# Substitutions in an antibody Fv directed at Fe2+ transport system protein A

Target, Fe2+ transport system protein A: MDLSHVSTHQKVLIKAIHAQNVLKKRLLSLGLSVGKTVEVVETSLQKNTIKLALGFSSVALRLEEAKLIEVEALS

Starting Fv: VH: QVQLQQSGPRLVRPSQTLSLTCAISGDSISKALSDWSWIRQSPSRGLEWLGRTDFFLGWINDYAVSVKSRITVNPDTSRNQFTLQLNSVTPEDTALYYCARTSQLPPPSGFDYWGQGTLVTVSS VL: QSALTQPASVSGSPGQSITISCTGTSSDIGKYDDVSWYQQHPDKAPKVLLYDVSKRPSGVSSRFSGSKSGNTASLTISGLQAEDQADYHCSSNADGTEWVFGGGTKLTVL

The two are predicted to dock like this:
């Protein structure tokens, strides 16, 4: 499944990133790489965003960006 | 349909700043999965990518090493356009200048939309 | 100078196939699959023909095909037609950030 469909408070493992070039470089610079575990902490339909926890830091992606990130649920 | 409309002066004096504008219709300059570039073409150098702007957690710019010290690309969300500024021009900057889009939106493609081109001559 | 090397010109007769090469390095074509090809008629902006080495955008004829081997990408035009007479440019990502172009190839249809 892709990251844009993950529920709030769910932890997931990044399996693949289907972004090309510039966007892939942008995502990797945030620490969003294959094998990373992230938690969805907030979603906003009005802003079209999903907020992720990455240890002590957090990042918000637009849902179109999150759709390019393939994940696996961790329970 | 996306359209890119260029404007700006055709003649610039050496040592001055070349300024061009690219107005976007049918897309948003801040849209996810899109980035906006300036590319120039000359007989001696062919096509050269100069730089880009894109919105990812804020505005980000990347520039070609060959012009990095002289170039600025500025987004303007209120007018849905972006500009090129190239400082300290010489006759070697004489070229046909294009703006162009790259999209990650599936199916991704290289530079899929181009402006009409602006021939800029740098001459005294 | 162009970062990628293309022949300055190629020619062919209607109905024939021709191939245009684009040679780079292990840091661009050899590393990235972001190889694109553009057709440019006189006084027109370039138009994308192929992306990701071999993929065609909607509306581009199946007569255009692409491949890559090592540091060299190739554009093949089959069933050559008079309207194929144009300049052809290749491009590749370099270093994950910059785009580099070939010097262009003028195709003449005899």
């Amino acid at each position: 499944m892709d990251l844009s469909h993950v529920s709030t408070h769910q932890k997931v493992l990044i399996k693949a990133i289907h972004a090309q070039n510039v966007l892939k470089k942008r995502l990797l610079s945030l620490g969003l790489s294959v094998g990373k575990t992230v938690e969805v902490v907030e979603t906003s339909l009005q802003k079209n965003t999903i907020k992720l926890a990455l240890g002590f830091s957090s990042v918000a992606l637009r849902l179109e960006e999150a759709k390019l990130i393939e994940v696996e649920a961790l329970s | 349909q996306v359209q890119l409309q260029q404007s700006g002066p055709r003649l610039v004096r050496p040592s001055q700043t070349l300024s061009l504008t690219c107005a976007i219709s049918g897309d948003s300059i801040s849209k996810a999965l899109s980035d906006w570039s300036w590319i120039r073409q000359s007989p001696s150098r062919g096509l050269e990518w100069l730089g880009r702007t894109d919105f990812f957690l804020g505005w980000i710019n990347d520039y070609a090493v060959s012009v990095k010290s002289r170039i600025t690309v500025n987004p303007d969300t209120s007018r849905n356009q972006f500009t090129l500024q190239l400082n300290s021009v010489t006759p070697e900057d004489t070229a046909l200048y294009y703006c162009a889009r790259t999209s990650q939106l599936p199916p991704p493609s290289g530079f899929d939309y181009w402006g009409q081109g602006t021939l800029v001559t740098v001459s005294s | 100078q162009s970062a990628l090397t293309q022949p300055a010109s190629v020619s062919g007769s209607p109905g024939q196939s021709i191939t245009i090469s684009c040679t780079g390095t292990s840091s661009d074509i050899g590393k990235y699959d972001d190889v694109s090809w553009y057709q440019q008629h006189p006084d027109k902006a370039p138009k994308v023909l192929l992306y990701d080495v071999s993929k065609r955008p909607s509306g581009v004829s199946s007569r255009f095909s692409g491949s890559k081997s090592g540091n060299t990408a190739s554009l093949t035009i089959s069933g050559l037609q008079a309207e194929d007479q144009a300049d052809y440019h290749c491009s590749s990502n370099a270093d994950g950030t910059e785009w580099v172009f070939g010097g262009g190839t003028k195709l003449t249809v005899l």

All structures and changes in binding described here are computational predictions, and none was measured.

## CDR-H2 and CDR-H1 against the target helices

The first design carried H:F56A in CDR-H2 (H: and L: mark the binder's heavy and light chains, target residues have no prefix, and each chain is numbered sequentially). The phenylalanine lay against target L23, R26, L27, L30, L61 and E65. Predicted affinity was far lower than for the starting Fv, which remained the reference, meaning the best design so far. The variant could not be placed reliably on the target. Removing the ring probably emptied a leucine-rich hydrophobic site that a methyl group could not fill.

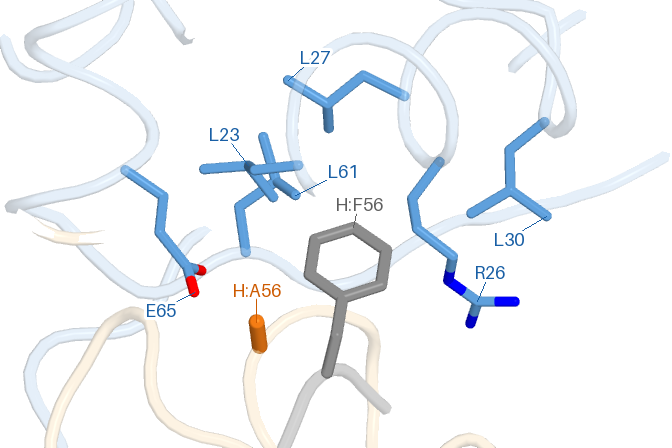
H:F56A with target L23, R26, L27, L30, L61 and E65, showing the old side chain in gray, the new one in orange and the target residues in blue. Only one of the repeated predictions is pictured each time, with dashes for its possible hydrogen bonds; the text goes by what most predictions agree on, which may be fewer bonds.

H:D54E lengthened a CDR-H2 aspartate that formed a salt bridge with target R26. The predicted effect was neutral, and the substitution was not carried forward. Glutamate kept the salt bridge and also rested against R26, while the light chain picked up contacts with target Q20, N21 and K25. Either acid apparently served as a partner for the arginine, and the added contacts brought no evident benefit.

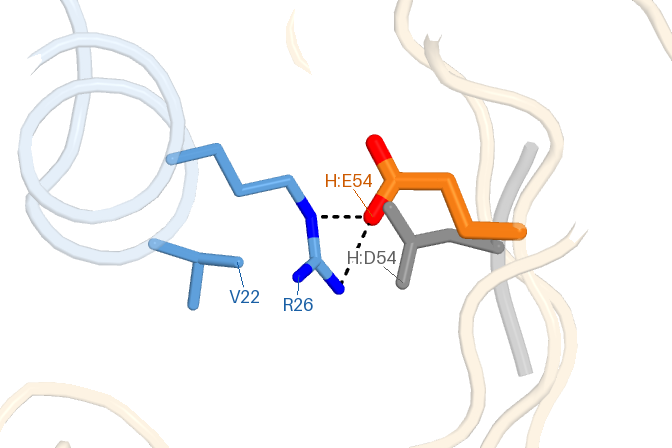
H:D54E beside target V22 and R26.

In CDR-H1, H:A32L enlarged an alanine that sat against target R62 and E64. The calculation strongly disfavored this design. No dependable binding geometry emerged, so the leucine's contacts were unknown. The likeliest explanation was that the loop approached the target too closely here to admit a bulky, branched side chain.

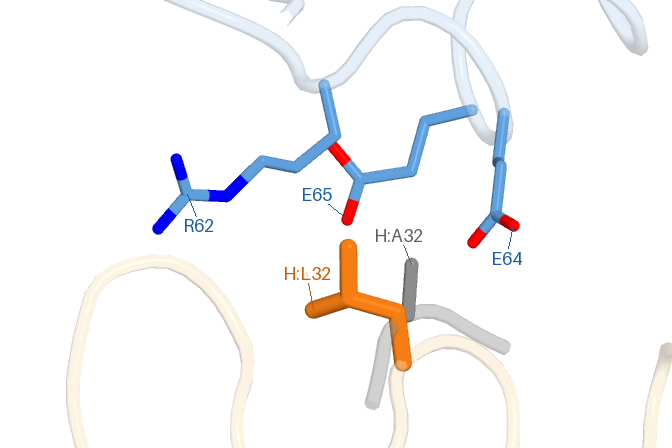
H:A32L with target R62, E64 and E65.

## Around target Q20, N21 and E64

L:D52N removed the charge from a CDR-L2 aspartate that only grazed target Q20. It was predicted to be harmless but offered no gain, and the reference was unchanged. Asparagine made the same marginal contact, suggesting that charge mattered little at this edge of the interface.

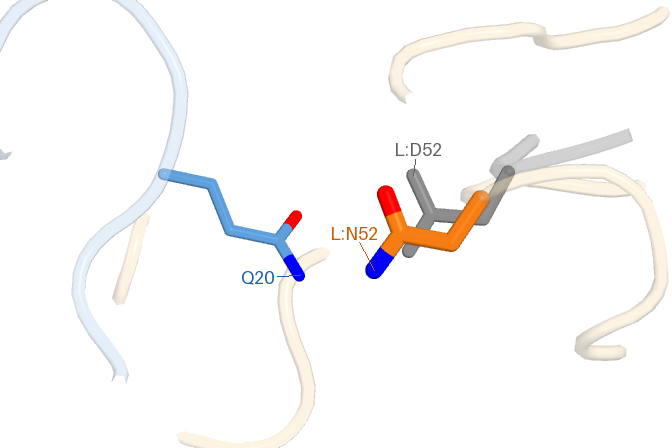
L:D52N near target Q20.

The CDR-L3 substitution L:N93V replaced an asparagine that lay against N21, in a loop of the target. This design was predicted to bind more weakly and was set aside. Its position on the target was uncertain. Valine is nonpolar and branches close to the backbone, so it may have suited this polar loop less well than an amide did.

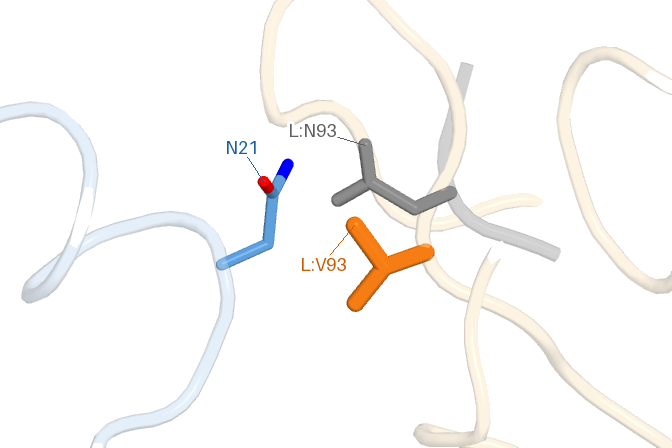
L:N93V next to target N21.

H:S34R put arginine in place of a CDR-H1 serine that had no consistent contact with the target. The predicted effect was positive, and this design became the reference. The arginine only brushed target E64, while H:A32 gained a contact with target E65. Attraction between the new positive charge and these glutamates was a plausible cause, although such sparse contacts did not fully explain the result.

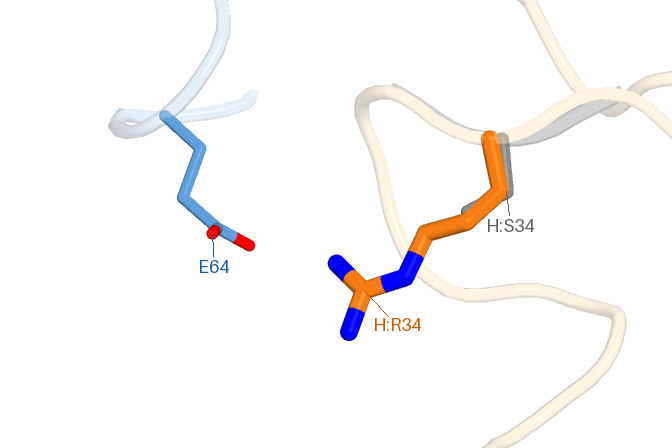
H:S34R with target E64.

With H:S34R in place, L:D34H altered a CDR-L1 aspartate that rested against target N21. Predicted affinity was much lower, and the aspartate was kept. The complex could not be modelled with confidence. The larger imidazole ring may have crowded the target loop, and loss of the carboxylate may also have contributed.

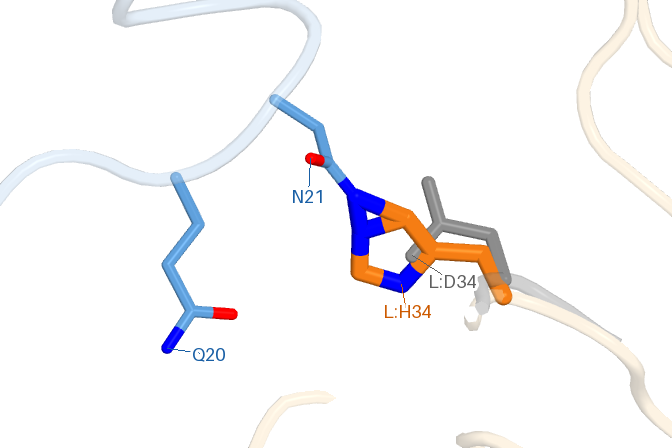
L:D34H with target Q20 and N21, the previous binder superimposed on the new pose.

L:D34T exchanged the same aspartate, in contact with target N21, for a small neutral residue. This substitution was predicted to be harmful, though less so than histidine, and was not retained. Threonine still touched N21, so contact alone did not account for the difference. Together, the two variants suggested a preference for the charge or shape of aspartate, with a further penalty for bulk.

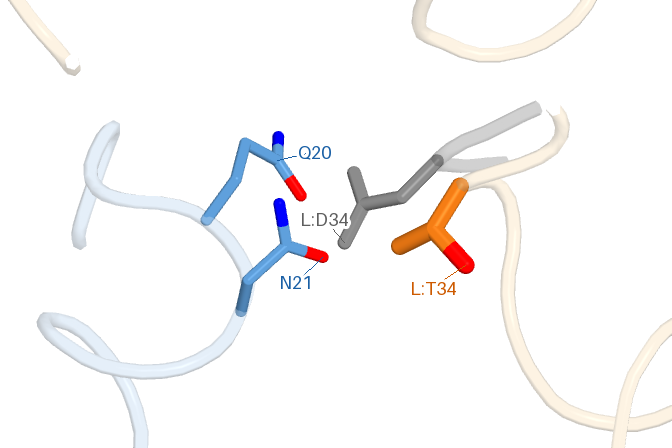
L:D34T beside target Q20 and N21.

## Heavy-chain contacts with target R62–E65 and R26

H:A32S added a hydroxyl to the CDR-H1 alanine, which in the reference touched target R62, E64 and E65. The design was disfavored by the calculation. Serine stayed against R62 and E65 but not E64, and H:F55 traded its backbone hydrogen bond to R62 for a packing contact. Since leucine had fared worse still, the site probably had little room for anything beyond a methyl group, whether polar or not.

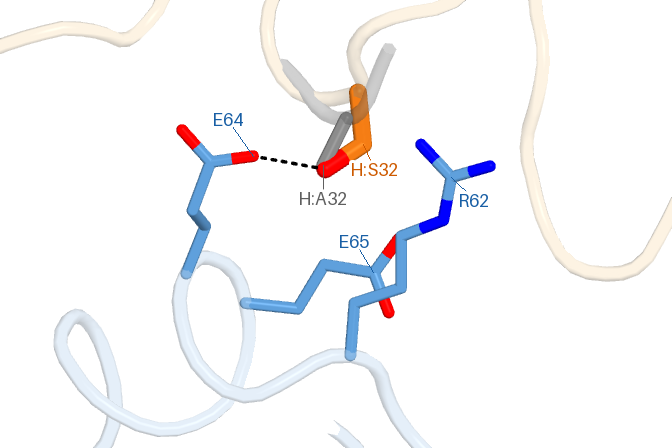
H:A32S among target R62, E64 and E65.

At the adjacent position, H:L33G removed a side chain that lay along target E64 and E65. The predicted effect was negative, so leucine remained. Glycine made only a glancing contact with target L23. Lost packing against the helix was the likely cause, perhaps compounded by greater flexibility in CDR-H1.

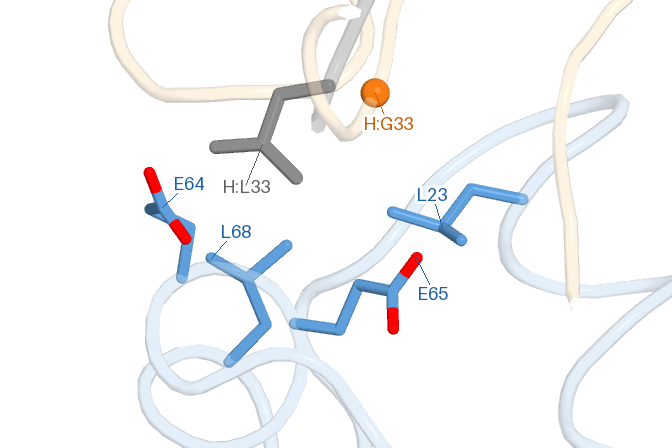
H:L33G with target L23, E64, E65 and L68.

H:F55T changed a CDR-H2 residue that engaged R62, on a target strand, through a backbone hydrogen bond. Predicted affinity was essentially unchanged, and the reference stood. Threonine also hydrogen-bonded to R62. Elsewhere, target K25 gained packing from L:Y32 and hydrogen bonds from L:N93 and the L:A94 backbone but lost its bond with L:T97, and H:L57 lost contact with target V59. The aromatic ring at H:F55 appeared dispensable, in contrast to its neighbor at H:F56.

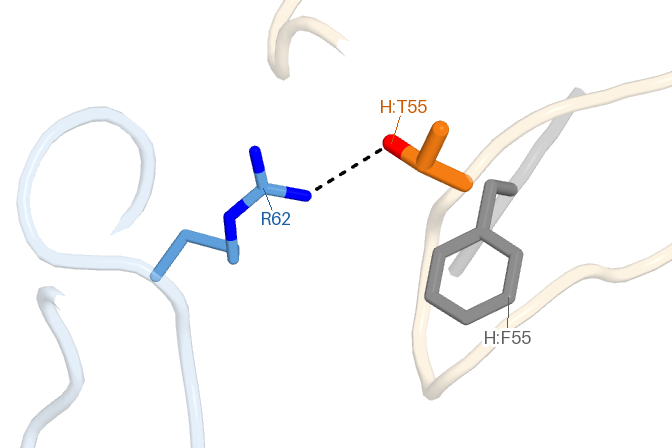
H:F55T next to target R62.

Further along CDR-H2, H:I60T replaced an isoleucine that leaned on target R26. The variant was predicted to bind more weakly and was dropped. Threonine formed a hydrogen bond to R26 in place of the packing contact. Because H:D54 and H:D62 already offered this arginine charged partners, nonpolar cover for its long side chain was probably worth more than another polar bond.

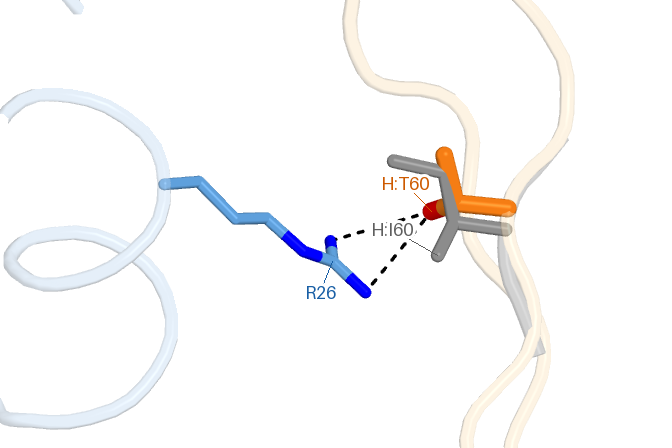
H:I60T beside target R26.

## CDR-L3 and CDR-H2 along target N21–R26

L:G96Y introduced an aromatic side chain at a CDR-L3 glycine that made only faint contact with target N21 and V22. The calculation favored this design, which became the reference and now carried both H:S34R and L:G96Y. The tyrosine lay against target N21, K24 and K25, and its backbone hydrogen-bonded to that of V22. Next to it, L:T97 switched from hydrogen bonding with K25 to packing against it. The gain plausibly came from covering a stretch of target surface that glycine had left open.

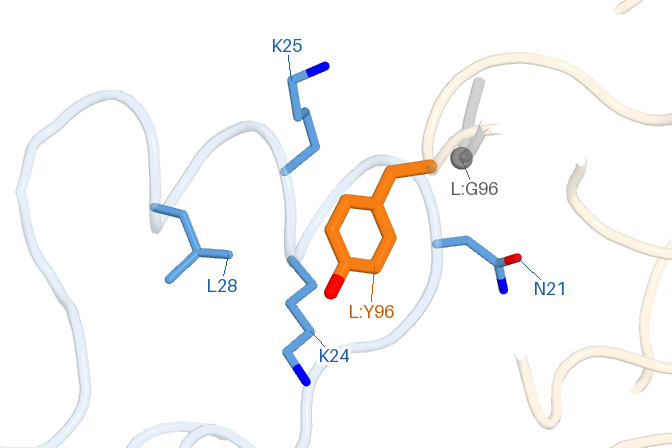
L:G96Y with target N21, K24, K25 and L28.

L:T97Y then replaced that neighboring threonine, which lay against target K25. The substitution was predicted to be helpful and was added to the reference. The new ring contacted both K25 and R26, and K25 also gained packing from L:Y32 and hydrogen bonds from L:N93 and the L:A94 backbone. Meanwhile, L:Y96 lost its contacts with target N21 and K24 and its backbone bond to V22. The same K25 contacts had appeared with H:F55T without a net gain, so the more likely source of improvement was the ring itself, whose flat face suits the long side chains of lysine and arginine.

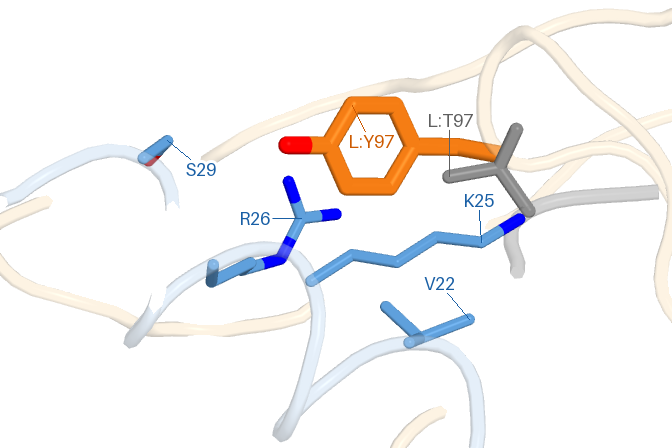
L:T97Y with target V22, K25, R26 and S29.

H:R52D reversed the charge of a CDR-H2 arginine that touched target V22 and stood close to the similarly charged R26. The predicted effect was strongly negative, and the arginine was kept. Aspartate made no lasting contact with the target, not even with R26. It was probably too short to reach V22, and it may have introduced repulsion near H:D54 and H:D62, outweighing any relief from separating two positive charges.

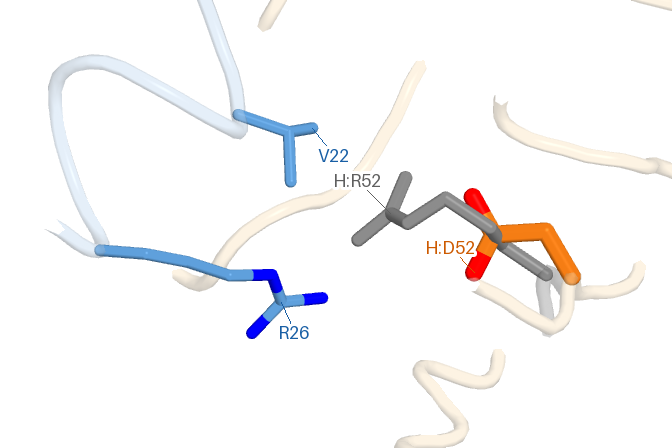
H:R52D near target V22 and R26.

## The interface as a whole

The best design combined H:S34R, L:G96Y and L:T97Y. Its predicted affinity was far higher than that of the starting Fv, and its interface was modelled with confidence.

Final Fv: VH: QVQLQQSGPRLVRPSQTLSLTCAISGDSISKALRDWSWIRQSPSRGLEWLGRTDFFLGWINDYAVSVKSRITVNPDTSRNQFTLQLNSVTPEDTALYYCARTSQLPPPSGFDYWGQGTLVTVSS VL: QSALTQPASVSGSPGQSITISCTGTSSDIGKYDDVSWYQQHPDKAPKVLLYDVSKRPSGVSSRFSGSKSGNTASLTISGLQAEDQADYHCSSNADYYEWVFGGGTKLTVL

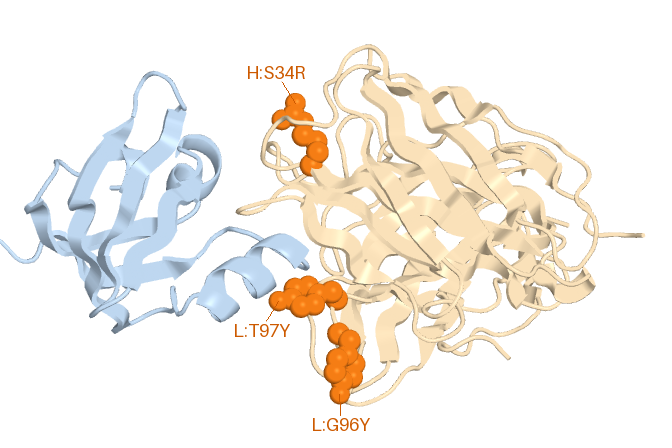
The final complex, with the target in pale blue, the binder in pale orange and the side chains introduced by H:S34R, L:G96Y and L:T97Y as orange spheres.

For this target, the predictions favored a large hydrophobic anchor, H:F56, on the patch formed by target L23, L27, L30 and L61. Beside it, target R26 was best served by both charge and packing: an acid of either length at H:54 and a nonpolar side chain at H:60. The long arginine at H:52, reaching target V22, was strongly preferred to aspartate despite the nearby like charge.

Near target R62, E64 and E65, the calculation favored a small alanine at H:32, leucine at H:33 and arginine at H:34. Around target N21, it favored the compact polar residues L:D34 and L:N93. Tyrosines were favored at L:96 and L:97, with L:Y97 covering target K25 and R26. The role of L:Y96 in the final design was less clear, as it was no longer among the main contacts. H:55 tolerated threonine, and L:52 tolerated asparagine.

The predictions argued against trimming the hydrophobic side chains at H:33, H:56 and H:60, enlarging H:32, replacing L:D34 with histidine or threonine, putting valine at L:93, and reversing the charge at H:52. They favored extending aromatic contact along the target's basic helix while preserving the close fit elsewhere.